User: How does a binder grip a helical surface where greasy valines and leucines lie among charged glutamates and arginine? The target is 2-aminomuconate deaminase from Burkholderiaceae, and the design is a 67-residue minibinder.

Target: MDTSDALPAGGHYNKWRVVGDLMFFAGQVPRDDDRKILGETLEEQTVATIRNVQKVLQSAGCDLKDLVQIRAYLADPSDFSRFNSVYAEVMGEIRPPRTMISCQLNGVLVEIDGVAAKPSV

Starting binder: RRRYVAEVEEGDRAIVYVGPDFVSVVFRDADGNTAIEQADRADLPTEDDVLAYLRANRERILEEARQ

Predicted structure:
């Protein structure tokens, strides 16, 4: 039961699913296990969200370096450059293809979903 | 200051972000693995507190990066 470290699902969906070698994960948000928002600022919430992405990846035997696609959702389009700055520092040399849009989110500033390729055993 | 590099041990790259709620740290090991640590700001009010915390927890944090 390697999914115990990831946040519980907030509705009727799986937190992640594997198809062949690909692991798809549901949108991660800057919330803890009790759904409390992690951080007041865009920067704090971006770090918290990427940390939650790493946790869900690790629950399936993957890590950030295994990402093959990322989608980022920002509540406020004016946060684009601030998000990019923190994202680049956290991700370092990990540069999966990414789509980023702005849309209304449920009380958070950032959400990220994506796909990873499972490493060979 | 809101962002700085912490000198935990020689060769570490630890970037610290200071927010009103959290101190967030991005550790990078020599192989490029990322460890992300986030602690309550109230528990680590000064840069010296952050440094002591990172030194005391270094092995745990980096072990998590190799998972």
């Amino acid at each position: 039961m390697d999914t115990s470290d990831a946040l519980p699902a907030g509705g009727h969906y799986n937190k992640w699913r594997v198809v062949g070698d690909l692991m798809f994960f549901a949108g991660q948000v800057p919330r803890d296990d009790d759904r409390k928002i992690l951080g007041e600022t865009l920067e704090e919430q971006t770090v918290a969200t990427i940390r939650n992405v790493q946790k869900v990846l690790q629950s399936a035997g993957c890590d950030l370096k295994d990402l093959v696609q990322i989608r980022a959702y920002l509540a406020d389009p004016s946060d684009f450059s601030r998000f990019n700055s923190v994202y680049a520092e956290v991700m370092g040399e990990i540069r999966p293809p990414r789509t980023m849009i702005s849309c209304q989110l449920n009380g958070v500033l950032v959400e990220i979903d994506g796909v990873a390729a499972k490493p060979s055993v | 200051r809101r962002r700085y590099v912490a000198e935990v041990e020689e060769g570490d790259r630890a970037i610290v972000y200071v927010g009103p709620d959290f101190v967030s740290v991005v550790f990078r090991d020599a192989d490029g693995n990322t460890a992300i640590e986030q602690a309550d700001r109230a528990d680590l009010p000064t840069e010296d507190d952050v440094l002591a915390y990172l030194r005391a927890n270094r092995e745990r944090i980096l072990e998590e990066a190799r998972q």

Expert: It has to cover the nonpolar patches without stranding the polar groups around them. This design presents several strands and a loop to the site. All structures and outcomes here are computed, not measured.

User: Does G19L, in the binder's loop, improve or worsen binding?

Expert: It is predicted to worsen it greatly. Gly19 only grazes target Glu44, and the leucine mutant has no reliable placement. The loop may need glycine's small size or backbone freedom.

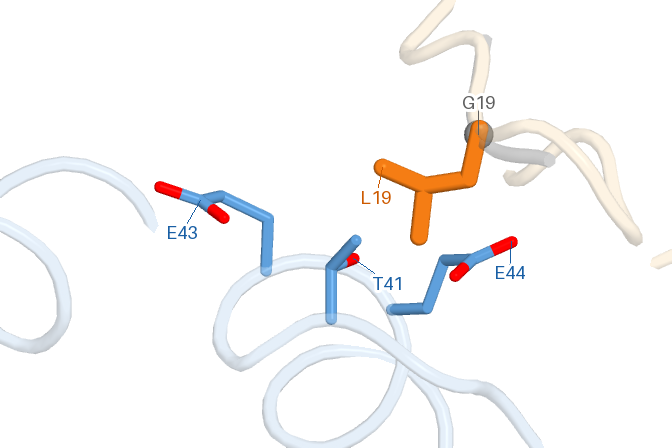
G19L overlaid on the earlier pose near Thr41, Glu43 and Glu44, with the old residue gray, the new orange and the target's residues blue. In every panel, a dashed line is a polar contact in that particular model; the description keeps to bonds found in a majority of the models.

User: Would Q38M, on strand 4, bind better or worse than the baseline?

Expert: Better, by prediction, so it becomes the baseline. Gln38 rests against target Ala48, while methionine also reaches Val47 and Arg51. A nonpolar chain probably suits this patch better than an amide.

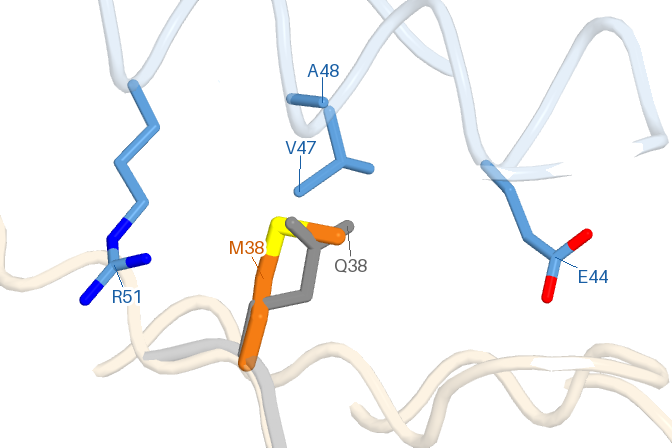
Q38M beside target Glu44, Val47, Ala48 and Arg51.

User: Is binding impaired by G19H?

Expert: Yes, severely, in the prediction. Glycine's faint contact with target Glu44 again gives way to an uncertain pose. With polar and greasy replacements faring alike, size or backbone shape is the likelier cause.

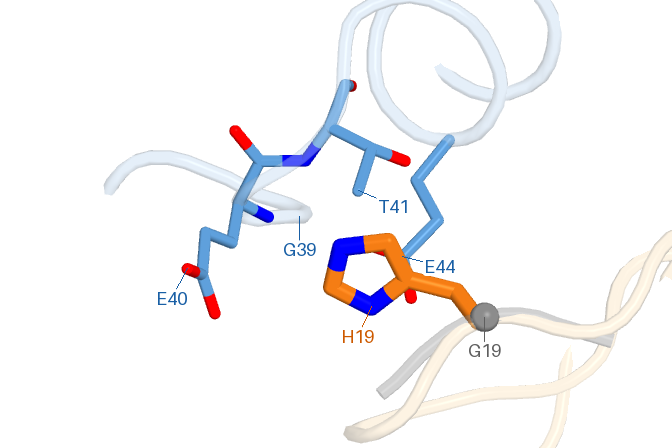
G19H overlaid on the earlier pose near target Gly39, Glu40, Thr41 and Glu44.

User: Give me a call on M38L: keep, cut or indifferent?

Expert: Keep; predicted binding improves, and the baseline now carries leucine. It retains target Ala48 and Arg51 but loses Val47, so the contacts don't explain the gain. Leucine's lower flexibility may help.

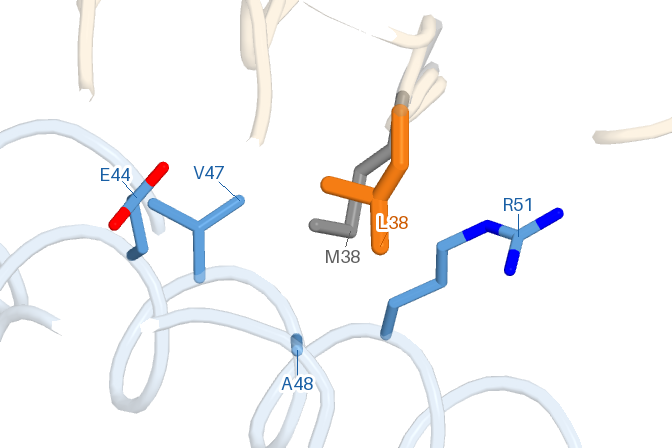
M38L with target Glu44, Val47, Ala48 and Arg51.

User: Is S24I, on strand 3, likely to make the binder stickier?

Expert: No, it is expected to be far less sticky. Serine touches target Val47, and isoleucine adds Glu44. But binder Pro20 loses target Thr41 and Glu44, and binder Asp21 loses Gly39, suggesting that the bulk displaces the loop.

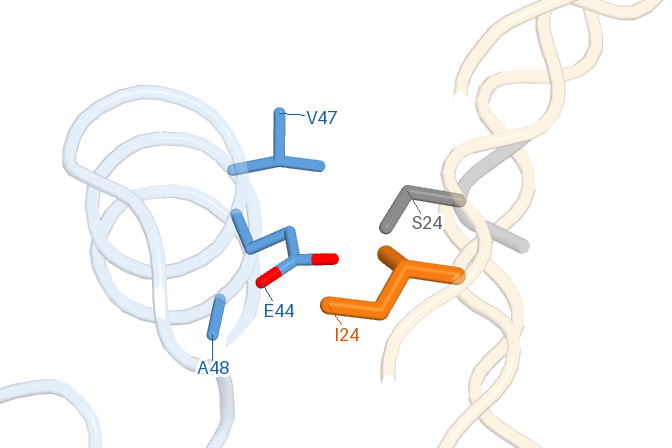
S24I facing target Glu44, Val47 and Ala48.

User: Imagine the baseline with D21K+F22Q, in the loop and strand 3. How would its affinity compare?

Expert: Predicted affinity is much lower. Lysine removes a negative charge near target Glu40 and Glu44, but gives up Asp21's hydrogen bonds to them and hardly reaches Glu40. Glutamine stays against target Leu38 and bonds to Gly39's backbone, yet loses Phe22's backbone hydrogen bond with Glu44. This mutant alone cannot apportion the blame.

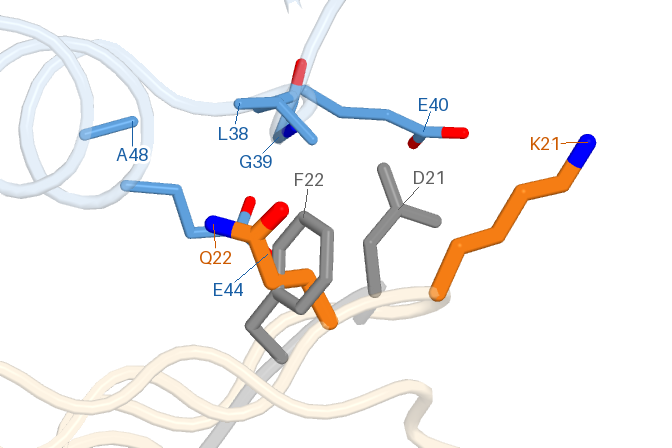
D21K+F22Q near target Leu38, Gly39, Glu40, Glu44 and Ala48.

User: Does V26I+I36L, on strands 3 and 4, improve or worsen binding?

Expert: It improves predicted binding, and both mutations join the baseline. Ile26 keeps valine's contact with target Val90 and adds Glu89. Leu36 keeps target Ile50, Arg51 and Val90 and adds Val47, which binder Leu38 also regains. The nonpolar center seems better filled, though neither mutation can be credited alone.

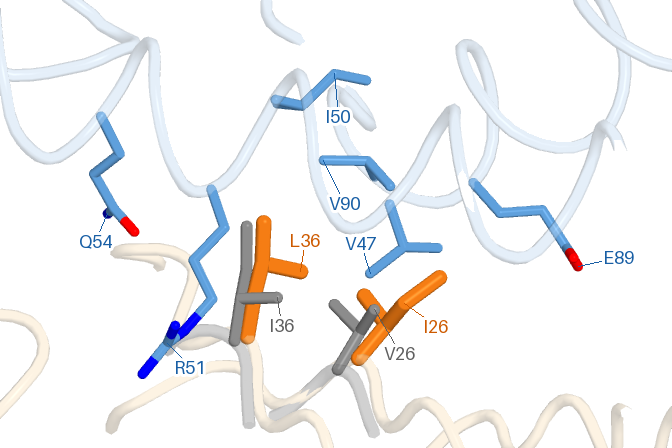
V26I+I36L against target Val47, Ile50, Arg51, Gln54, Glu89 and Val90.

User: Would T34R, on strand 4, bind better or worse?

Expert: Worse, according to the prediction. Arginine gains a salt bridge to target Glu93 and contact with Ile94, but abandons threonine's backbone hydrogen bond with Gln54 and its contact with Leu64. Binder Arg28 also trades target Glu89's backbone for Glu93. The new ion pairs apparently don't repay those losses.

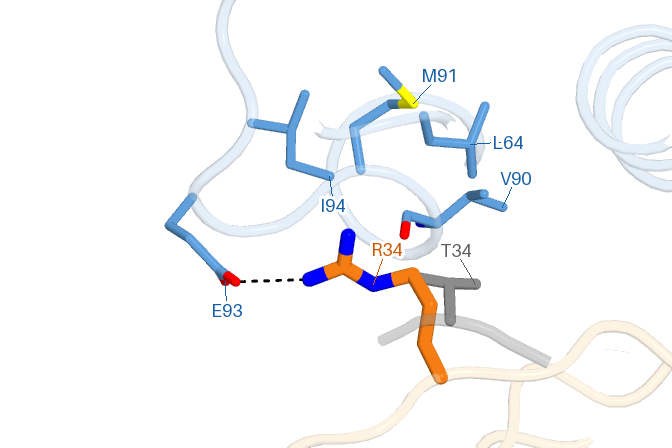
T34R among target Leu64, Val90, Met91, Glu93 and Ile94.

User: Is binding impaired by P20R, in the loop?

Expert: Yes, modelled binding is impaired. Proline nestles against target Glu40, Thr41 and Glu44. Arginine forms a salt bridge with Glu40 and a backbone hydrogen bond with Glu44, but loses Thr41, while binder Asp21 loses its bond to Glu40. Proline's rigidity may matter more than matching charge.

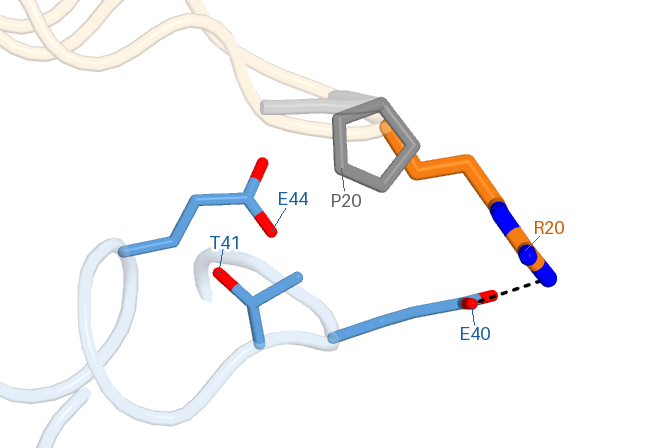
P20R beside target Glu40, Thr41 and Glu44.

User: Keep, cut or indifferent on S24A?

Expert: Cut; predicted binding worsens. Alanine touches target Val47 as serine does, but binder Pro20 loses target Glu44 and binder Leu38 loses Arg51. Bulk cannot be the problem here. Serine's hydroxyl may help, although its contacts don't show how.

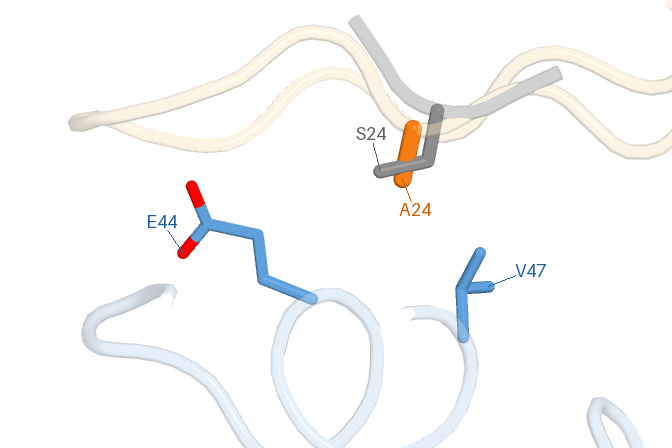
S24A with target Glu44 and Val47.

User: Is L38F likely to make the binder stickier?

Expert: No, less sticky in the prediction. The ring keeps target Ala48 and Arg51 but exchanges Val47 for the target's own Leu38. It probably fits this patch less snugly than leucine.

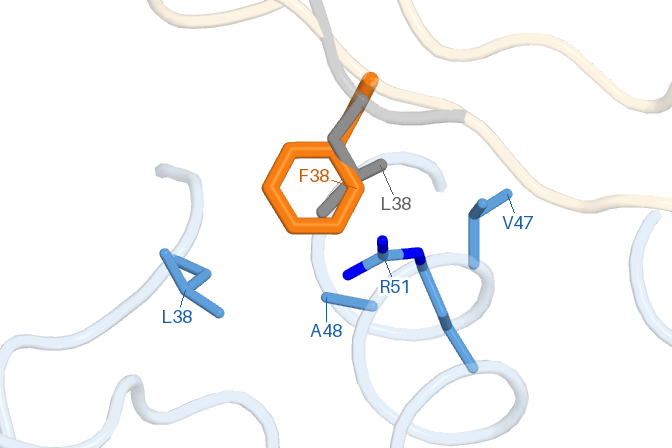
Binder L38F near target Leu38, Val47, Ala48 and Arg51.

User: Suppose only R28I, on strand 3, differs from the baseline. How does affinity compare?

Expert: Computed affinity is far lower. Arg28 hydrogen-bonds to the backbone of target Glu89 and Val90, whereas isoleucine makes no lasting contact. A short hydrocarbon has neither the reach nor the donors for those carbonyls, which likely explains the drop.

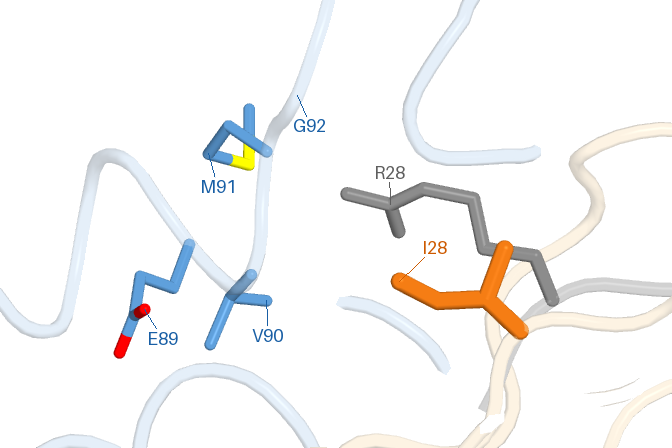
R28I near target Glu89, Val90, Met91 and Gly92.

User: Does I26S improve or worsen binding?

Expert: It sharply worsens predicted binding. Ile26 lies against target Glu89 and Val90, and with serine the complex has no dependable pose. A small polar residue presumably leaves that nonpolar surface poorly covered.

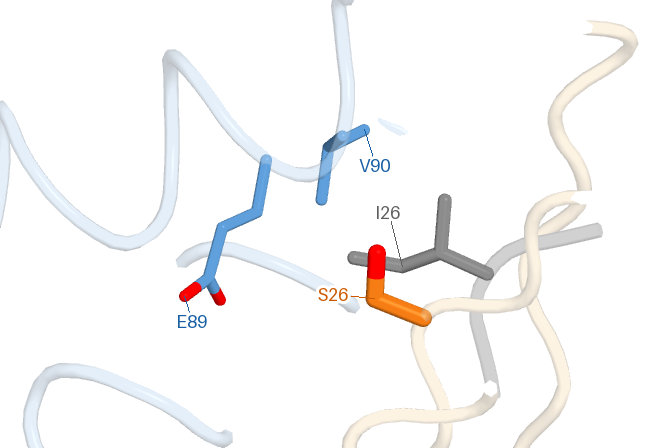
I26S with target Glu89 and Val90.

User: Would R66Q, in the binder's helix, bind better or worse?

Expert: Neither; the prediction is about the same, and the baseline stands. Both side chains merely brush target Gln58, so this position seems peripheral.

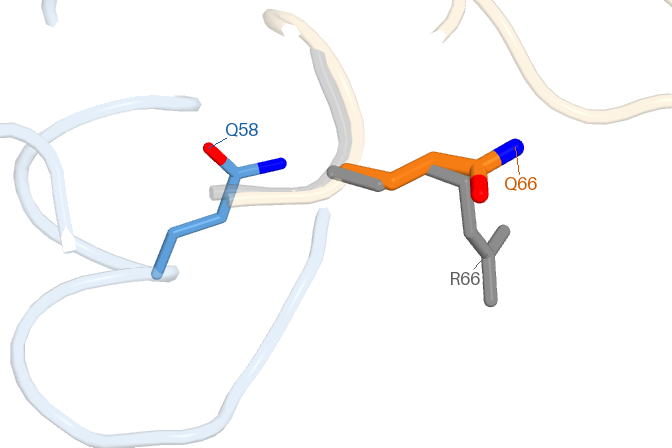
R66Q beside target Gln58.

User: Is binding impaired by S24A+L38M?

Expert: Yes, the predicted impairment is large. Ala24 adds target Glu44, while Met38 swaps target Arg51 for the target's Leu38. Binder Pro20 and Asp21 lose loop contacts, and new salt bridges from binder Glu37 and Glu64 to Arg51 evidently don't compensate. Each residue has separately trailed the one it replaces, so both may contribute.

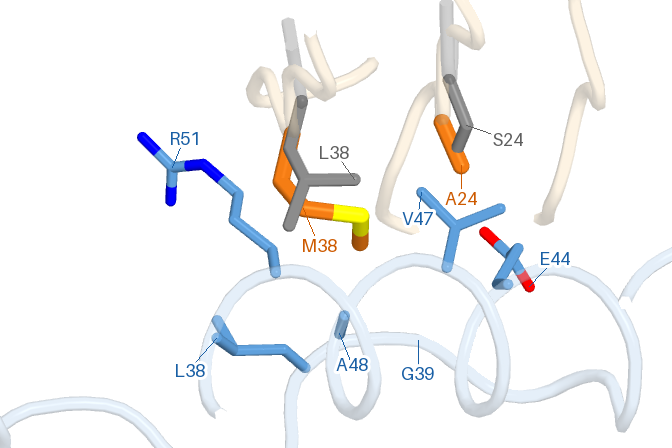
S24A+L38M near target Leu38, Gly39, Glu44, Val47, Ala48 and Arg51.

User: What is your call on Y17L, on strand 2?

Expert: Indifferent; predicted binding is flat, so tyrosine stays. Tyr17 touches target Glu43, Val86 and Glu89 and hydrogen-bonds to Glu89, while leucine only skims Val47 and Val86. Binder Phe22 gains contact with Glu44, but the contacts don't really explain the tolerance.

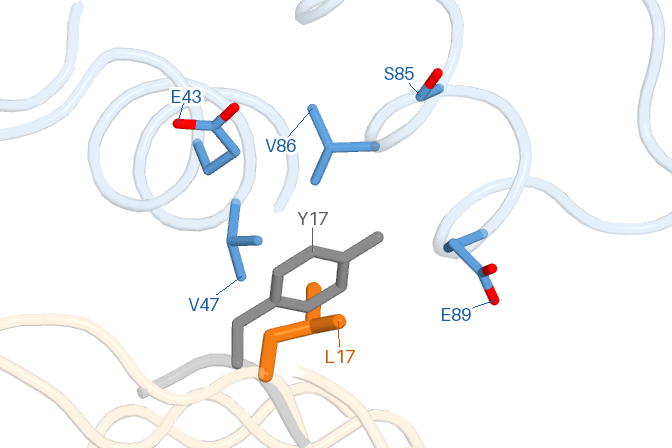
Y17L among target Glu43, Val47, Ser85, Val86 and Glu89.

User: Is F22Q by itself likely to make the binder stickier?

Expert: No, it is predicted to be much less sticky. Phe22 covers target Leu38 and Gly39 and makes a backbone hydrogen bond with Glu44. Glutamine offers only a bond to Gly39's backbone. F22Q could therefore account for the earlier double mutant's decline, leaving the effect of D21K unknown.

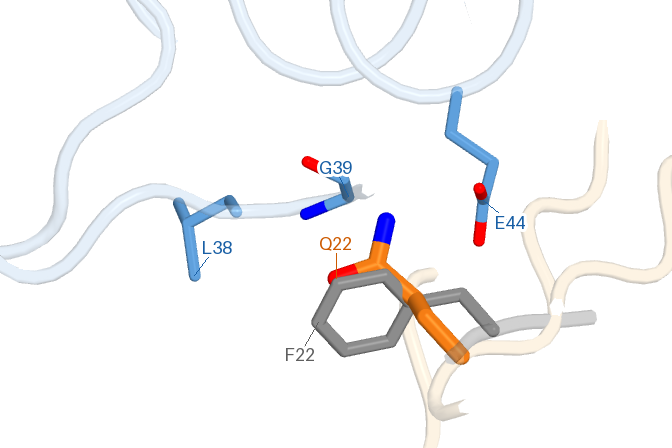
F22Q facing target Leu38, Gly39 and Glu44.

User: Which design comes out best?

Expert: The one carrying V26I+I36L+Q38L. It is predicted to bind far better than the start, with a confidently modelled interface.

Final binder: RRRYVAEVEEGDRAIVYVGPDFVSVIFRDADGNTALELADRADLPTEDDVLAYLRANRERILEEARQ

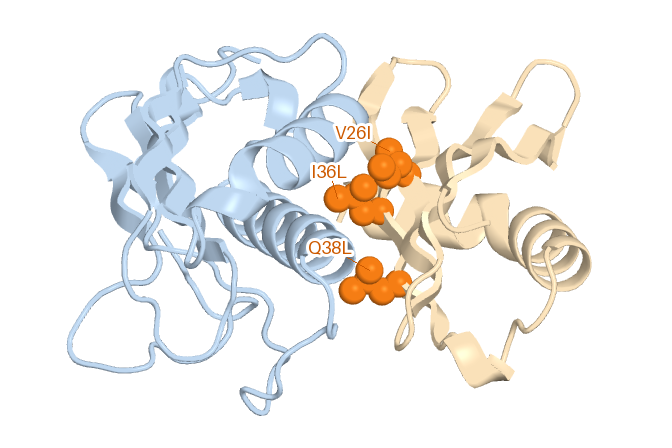
The final complex, with the target pale blue, the binder pale orange and the changed side chains as orange spheres.

User: What does this target want from a binder?

Expert: The predictions favor an aliphatic center, with binder Ile26, Leu36 and Leu38 covering target Val47, Ala48, Ile50, Arg51 and Val90. At binder position 38, leucine outdoes glutamine, methionine and phenylalanine.

Around that center, they favor Arg28 bonding to the backbone of target Glu89 and Val90, and Thr34 beside target Gln54 and Leu64. On the other side, they favor the binder's Gly19 and Pro20 in the loop, aromatic Phe22 over target Leu38, and small, polar Ser24 by target Val47. Binder positions 17 and 66 tolerate the replacements tried.

They argue against bulk at binder positions 19 and 24, polar replacements at 22 and 26, and arginines at 20 or 34 that gain salt bridges at the expense of close fit and backbone hydrogen bonds.